# Changing a nanobody against FlhA

The target is the flagellar biosynthesis protein FlhA from Roseburia intestinalis, possibly a single domain of it.

Target sequence: MTEYVRQSLKKAISSKYFPANETTSVITLDPKVEQEIMASVKQTEQGAYLTLDPETTKAIMNSVQNEVTKLENMGKTPIVITSPIVRMYFKKLTEDYFKDLIVVSYNEIESNVELQSVGIISRDGDK

Starting nanobody sequence: QVQLVESGGGVVQPGRSLRLSCAASGSIYGIYEMGWYRQAPGKQRELVASIDVVGGITNYADSVKGRFTISRDNSKNTMYLQMNSLKPEDTAVYYCYADLVELDPGGRISIGDYWGQGTQVTVSS

Co-folded model of the target and the binder:
Amino acid sequence: MTEYVRQSLKKAISSKYFPANETTSVITLDPKVEQEIMASVKQTEQGAYLTLDPETTKAIMNSVQNEVTKLENMGKTPIVITSPIVRMYFKKLTEDYFKDLIVVSYNEIESNVELQSVGIISRDGDK
Amino acid sequence: QVQLVESGGGVVQPGRSLRLSCAASGSIYGIYEMGWYRQAPGKQRELVASIDVVGGITNYADSVKGRFTISRDNSKNTMYLQMNSLKPEDTAVYYCYADLVELDPGGRISIGDYWGQGTQVTVSS
Repeated sequence: MTEYVRQSLKKAISSKYFPANETTSVITLDPKVEQEIMASVKQTEQGAYLTLDPETTKAIMNSVQNEVTKLENMGKTPIVITSPIVRMYFKKLTEDYFKDLIVVSYNEIESNVELQSVGIISRDGDK
Repeated sequence: QVQLVESGGGVVQPGRSLRLSCAASGSIYGIYEMGWYRQAPGKQRELVASIDVVGGITNYADSVKGRFTISRDNSKNTMYLQMNSLKPEDTAVYYCYADLVELDPGGRISIGDYWGQGTQVTVSS
């Protein structure tokens, strides 16, 4: 997808999920989790896939469940914010279990949007 | 509060080299792009080089390709511009910029462009 098309989608994504003049509660991804996801990416001629070990995957998915539950109990739509390159891999990792989870990258959000992190997805699982 | 601090500017003769540094500090959650712009007197600010921190993709203005190299220290929020074979037309104030995410202790997220104060590079014969 070209950068021109991405910038047009940025405005559409921001207006859909991040209303002007109000603070939107979001879940952030621990930088260590982003780093582990990127380190696990293997490139093949057929495409890229993740090689996260099962214990790391389980810890991340438990953390996602905890943060999703917290937002749902507040009556809010679960939204996770990630770095641009991690977004597609995180979405692939979670989409089968969390079909309603919205995953947006930082570069898809306009700078005038007010966001509040109310949870962090981490592998430590000490939530 | 995020700060970008440039260093490494100066006065050099044509054909010489300089290395610029840009250090980012503050409540930084993530940086997804950093780069250099320059502005000569009476001219508009122009892109010199950028690096996509996540993907590692670099871009250069045509006027500096083959002479300038942008790089980043993976362990730090620091970026470098190696400027070789400097020419008088490279004379300008060089500004570091970063597209980044700030996360304060209270959980407030700010997304935007941040700019340094600039460092003067003068190439004079």

The site combines a helical face (target Pro31, Glu34, Met38, Pro84, Ile85 and Tyr106) with strands that include target Thr28 and Leu115 to Ser117. The binder's CDR1 and CDR2 loops start mainly against the helices, while CDR3 runs along the Leu115 strand. Residues are numbered sequentially along each chain, without an antibody numbering scheme. Every structure and outcome here is a computed estimate, and none has been measured.

## G55A

Problem: What would you expect if G55A were applied to CDR2 of the starting binder?

Solution: Expect roughly unchanged binding. Binder Gly55 only grazes target Ile85, and alanine makes no lasting contact, so little seems to be at stake. The starting design remains the running best.

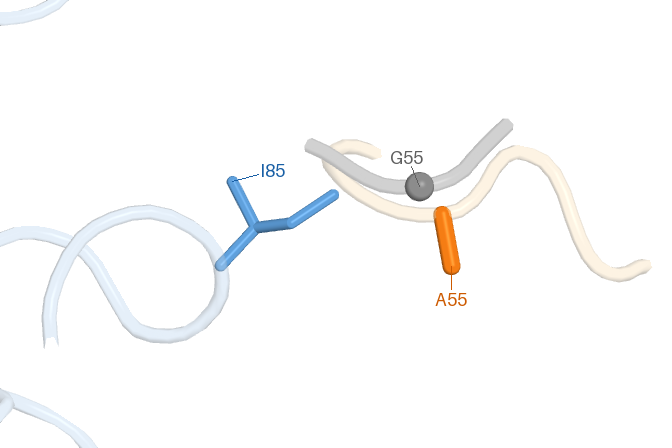
G55A beside target Ile85, with the old side chain gray, the new one orange and target residues blue. In every panel, a dashed line is a polar contact in that particular model; the text counts only contacts that most of the models share.

## V101T

Problem: I'm tempted to drop the CDR3 change V101T. Would that mean missing a better binder?

Solution: No, drop it; predicted binding declines. Binder Val101 rests against target Tyr106, but with threonine the binder cannot be placed reliably. The two side chains are similar in shape, which suggests that a hydroxyl is a poor substitute for a methyl against this ring.

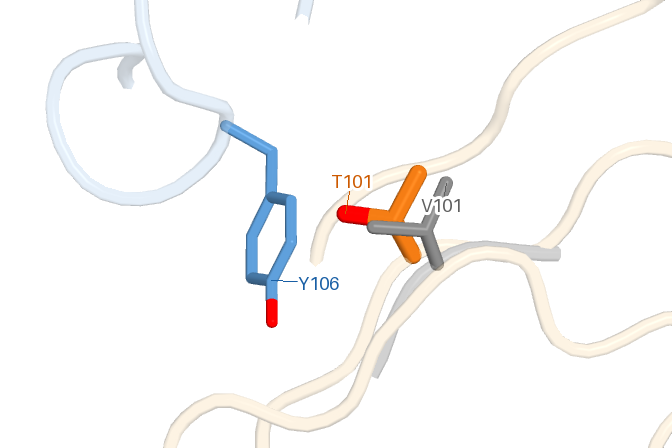
V101T with target Tyr106.

## G107S

Problem: State whether G107S, in CDR3, is favourable or unfavourable for binding.

Solution: Strongly unfavourable, by prediction. The backbone of binder Gly107 hydrogen-bonds to target Gln116 and to the backbone of Ser117. Serine leaves the binding arrangement uncertain. The loop may need glycine's small size or unusual backbone angles to meet the strand, so glycine stays.

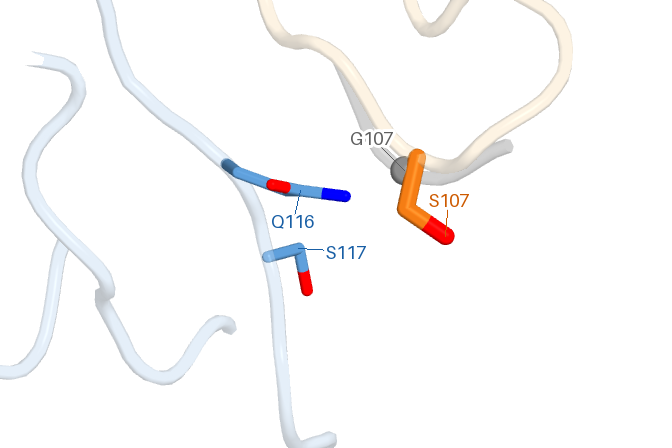
G107S with target Gln116 and Ser117.

## Y29T

Problem: Is there any binding benefit from Y29T in CDR1?

Solution: None; it is a predicted liability. Binder Tyr29 lies against target Thr28, Pro31 and Tyr106 and hydrogen-bonds to the backbone of target Leu29. The threonine design has no dependable placement, perhaps because so short a side chain cannot cover this patch. The change is discarded.

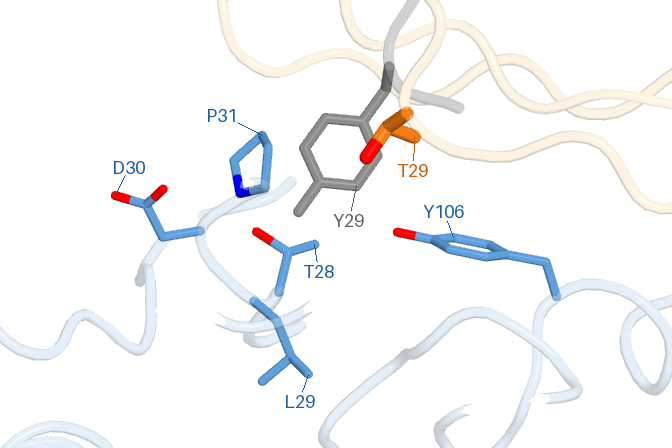
Y29T with target Thr28, Leu29, Asp30, Pro31 and Tyr106.

## Y29F

Problem: What would you expect from Y29F at the same position?

Solution: Expect much stronger binding. Binder Phe29 gives up the hydrogen bond and the contact with target Tyr106, keeps Thr28 and Pro31, and adds target Leu29 and Ile120. Binder Leu103 also gains target Ile120, and binder Ile109 gains target Thr28. Without its hydroxyl, the ring plausibly settles better into these largely nonpolar surroundings. This design becomes the running best.

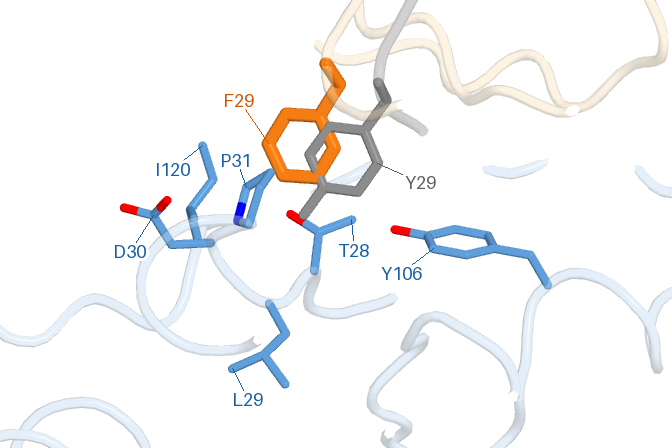
Y29F with target Thr28, Leu29, Asp30, Pro31, Tyr106 and Ile120.

## G30H

Problem: Would passing over G30H, in CDR1, mean missing a better binder?

Solution: Yes, keep it; it is predicted to bind better. Binder Gly30 scarcely reaches target Pro31, whereas histidine sits against Pro31 and Tyr106 and hydrogen-bonds to target Glu34. A polar ring seems well suited to a spot bordered by two rings and an acid. Elsewhere, binder Ile109 picks up target Ile81, and binder Phe29 loses target Leu29. His30 joins the running best.

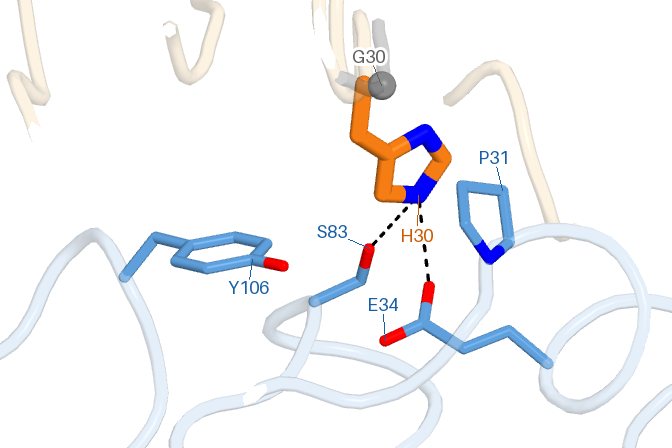
G30H with target Pro31, Glu34, Ser83 and Tyr106.

## H30D

Problem: Judge whether H30D is favourable or unfavourable for binding.

Solution: It is modelled as highly unfavourable. Aspartate keeps none of the histidine's contacts with target Pro31, Tyr106 and Glu34. It lacks a ring, and its negative charge may be repelled by Glu34. The binder keeps His30.

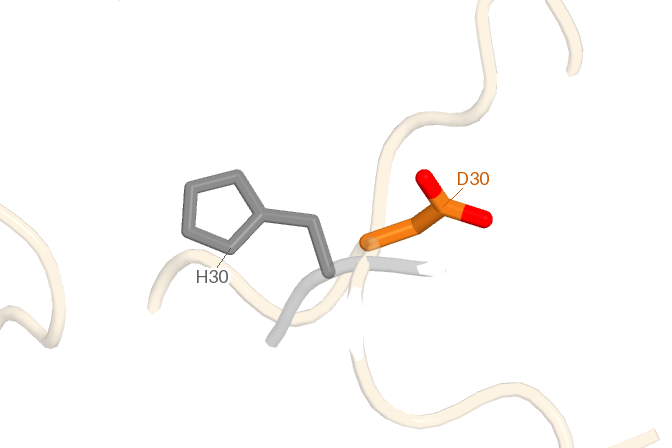
H30D, with the old binder overlaid on the new pose and no target residue near enough to draw.

## Y32T

Problem: Does Y32T, in CDR1, bring any binding benefit?

Solution: None; the predicted loss is large. Binder Tyr32 spans target Ser83, Pro84 and Tyr106, while threonine reaches only Ser83. Binder His30 also loses target Tyr106, and binder Ile109 loses target Ile81. The large ring appears to steady the interface beyond its own contacts, and it is retained.

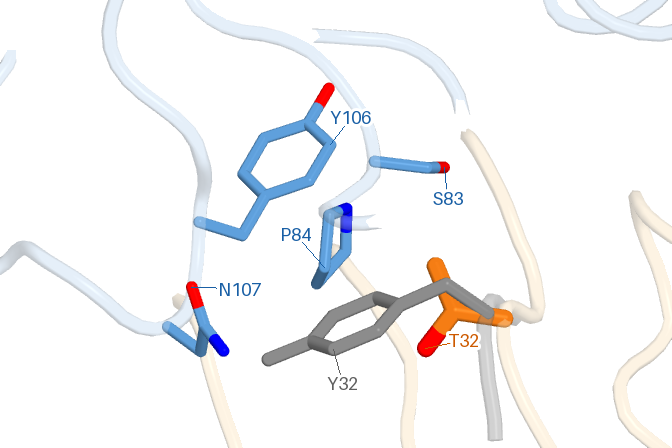
Y32T with target Ser83, Pro84, Tyr106 and Asn107.

## D52Q, L103F, R108T and I109V

Problem: What would you expect if D52Q in CDR2 were combined with L103F, R108T and I109V in CDR3?

Solution: Expect far weaker binding. The binder shifts: its residue 52 moves from target Ile85 to Pro84, and Phe103 loses the hold that leucine has on target Ile120. Binder Thr108 hydrogen-bonds to target Gln116, which arginine only brushes. Binder Val109 bonds to target Gln116 and Ser117 instead of Leu115 and loses the packing with Thr28, Ile81 and Leu115, suggesting that the loop slips along the strand.

Binder Phe29, His30 and Tyr32 lose target Thr28, Tyr106 and Pro84, respectively. New contacts, including a hydrogen bond from binder Glu33 to target Tyr106, apparently fail to compensate. No single change can be blamed, and the set is dropped.

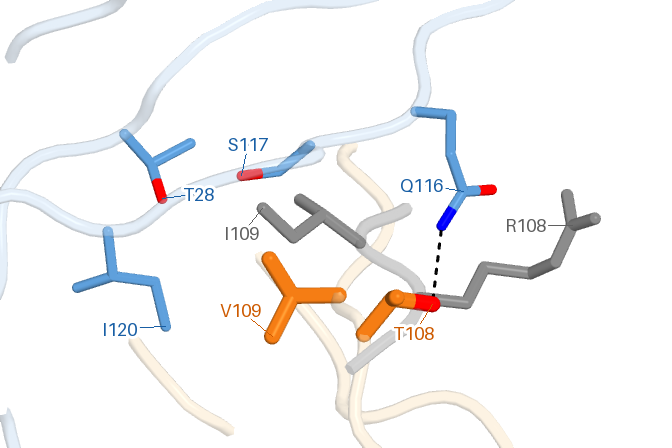
I109V and R108T with target Thr28, Gln116, Ser117 and Ile120, the old binder overlaid on the new pose.

## I109W

Problem: If I skip I109W, do I miss a better binder?

Solution: No; predicted binding falls sharply. Binder Ile109 fits among target Thr28, Ile81, Leu115 and Ser117, its backbone paired with that of Leu115. No convincing complex emerges with tryptophan, which is probably too bulky to let the backbones meet. Isoleucine stays.

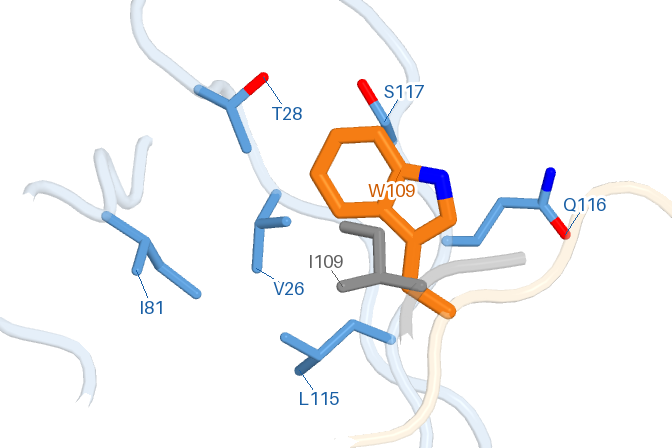
I109W with target Val26, Thr28, Ile81, Leu115, Gln116 and Ser117.

## G106S

Problem: State whether G106S, in CDR3, helps or harms binding.

Solution: Neither; it looks neutral in the prediction. Binder residue 106 hydrogen-bonds to target Gln116 through its backbone, whether it is glycine or serine. Unlike its neighbour Gly107, it seems to have room for a small side chain. The running best is unchanged.

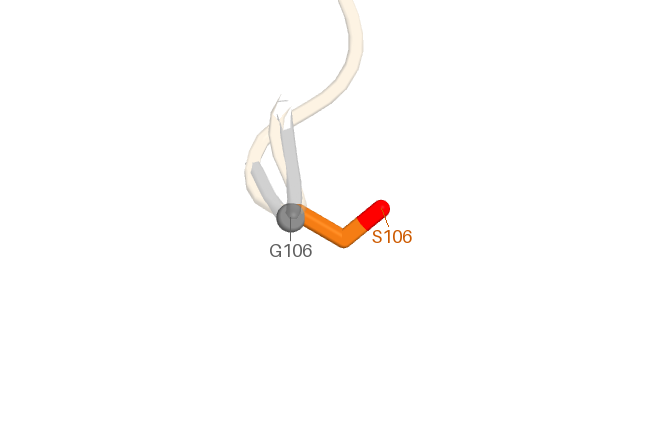
G106S, with no target residue near enough to draw.

## D113R

Problem: Is there any binding benefit from the CDR3 charge reversal D113R?

Solution: Yes, a predicted benefit. Neither aspartate nor arginine makes steady contact with the target, so direct contacts do not explain it. Binder His30 does adjust, now packing against target Glu34 and hydrogen-bonding to target Tyr106 instead. An indirect effect on loop shape or charge is possible. Arg113 is carried forward.

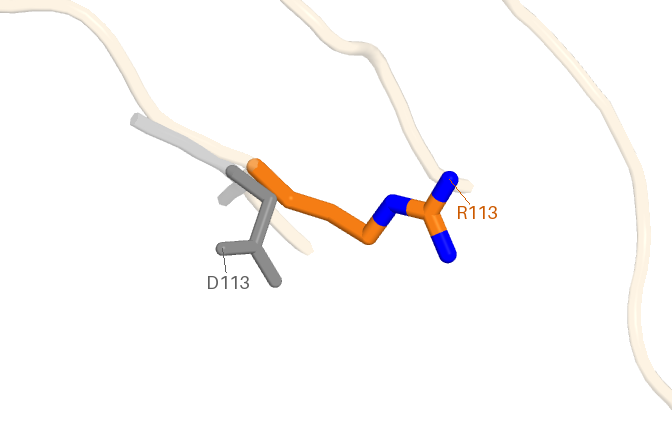
D113R, with no target residue close enough to show.

## D52N, G55A, L103Q and S110K

Problem: What would you expect from D52N and G55A in CDR2, together with L103Q and S110K in CDR3?

Solution: Expect stronger binding, probably. Binder Asn52 keeps the contact with target Ile85, and Ala55 skims target Met38 and Ile85. Binder Gln103 gives up target Ile120 and lightly touches Thr28 and Ser117. Binder residue 110 has no steady contact before or after, while binder Ile109 loses target Thr28 and Ile81.

These contacts offer no clear reason for the gain. G55A alone looks neutral in the starting design, and the other changes are not tested separately, so the credit belongs to the group. All four enter the running best.

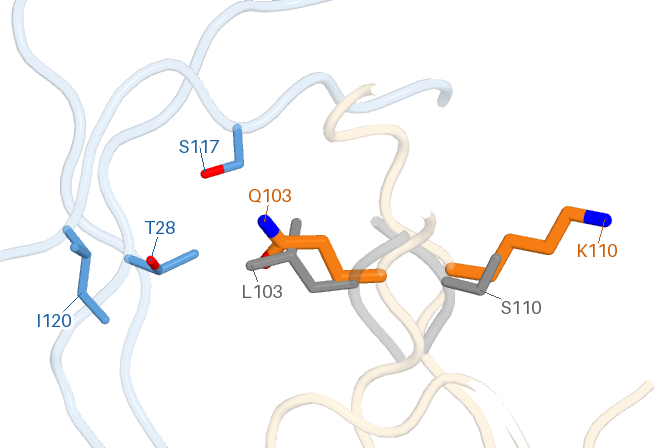
L103Q and S110K with target Thr28, Ser117 and Ile120.

## F29E, Y32L, G107A and I111V

Problem: I'm inclined to leave out the combination of F29E, Y32L, G107A and I111V. Would I be missing a better binder?

Solution: No, leave it out; predicted binding is far weaker. The design has no trustworthy placement. It removes the binder's Phe29 ring from target Thr28, Pro31 and Ile120, and its Tyr32 ring from target Ser83, Pro84 and Tyr106. It also adds a methyl at binder Gly107, which pairs with target Ser117, and shortens binder Ile111, which lies against target Tyr106 and Leu115. Any of these could contribute.

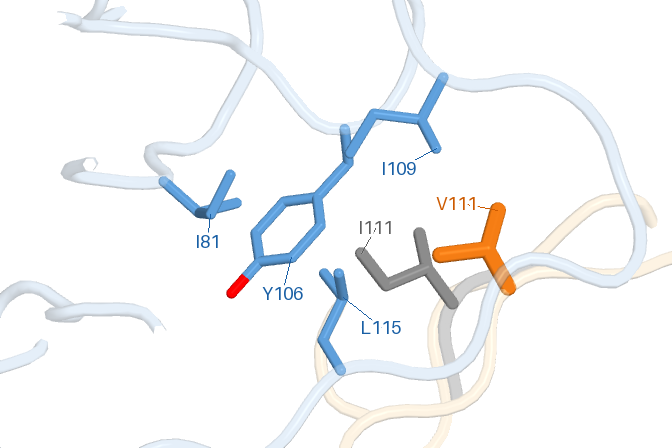
I111V with target Ile81, Tyr106, Ile109 and Leu115.

## F29W, V101G, R108K and I111V

Problem: State whether F29W, V101G, R108K and I111V together are favourable or unfavourable for binding.

Solution: Very unfavourable, as computed. The binder's position is again uncertain. Tryptophan may crowd the patch that binder Phe29 occupies, while V101G and I111V both take nonpolar bulk away from target Tyr106. R108K looks milder, since binder Arg108 only brushes target Leu115 and Gln116. The effects cannot be separated, and the set is rejected.

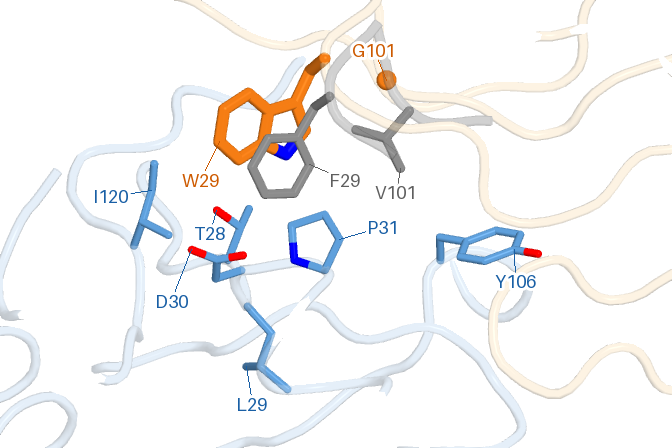
F29W and V101G with target Thr28, Leu29, Asp30, Pro31, Tyr106 and Ile120.

## The resulting design

The best design overall carries Y29F, G30H, D52N, G55A, L103Q, S110K and D113R. It is predicted to bind far better than the starting nanobody, and its interface is modelled with confidence.

Final sequence: QVQLVESGGGVVQPGRSLRLSCAASGSIFHIYEMGWYRQAPGKQRELVASINVVAGITNYADSVKGRFTISRDNSKNTMYLQMNSLKPEDTAVYYCYADLVEQDPGGRIKIGRYWGQGTQVTVSS

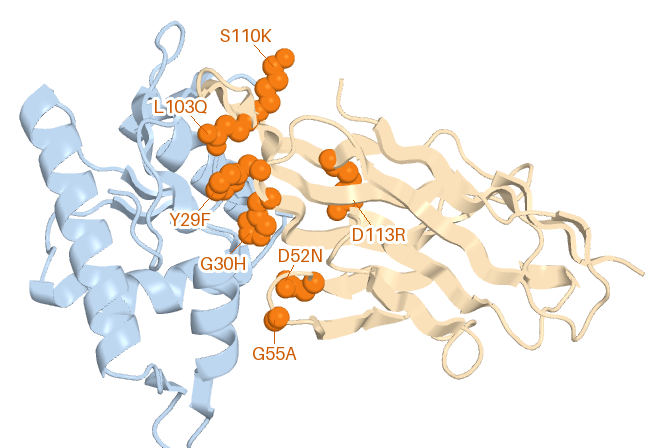
The whole final complex, with the target pale blue, the binder pale orange and side chains that differ from the start as orange spheres.

## What this target wants from a binder

The predictions favour three rings in the binder's CDR1: Phe29 against target Thr28, Pro31 and Ile120; His30 against target Pro31, Glu34 and Tyr106; and Tyr32 against target Ser83, Pro84 and Tyr106. Binder Val101 and Ile111 complete the packing around target Tyr106 with branched, nonpolar side chains. In CDR2, Asn52 and Val54 cover target Ile85, with Val54 also reaching Glu34 and Met38.

Along the target's Leu115 to Ser117 strand, the predictions favour backbone hydrogen bonds from binder residues 106, 107 and 109, with glycine at 107 and a medium-sized nonpolar side chain such as isoleucine at 109. Binder positions 55 and 106 tolerate the small substitutions tried, and arginine is preferred to aspartate at 113, for unclear reasons.

The predictions argue against shrinking the binder's rings at 29 or 32, placing an acid at 30, making 101 polar, adding a side chain at 107 or putting a bulky ring at 109.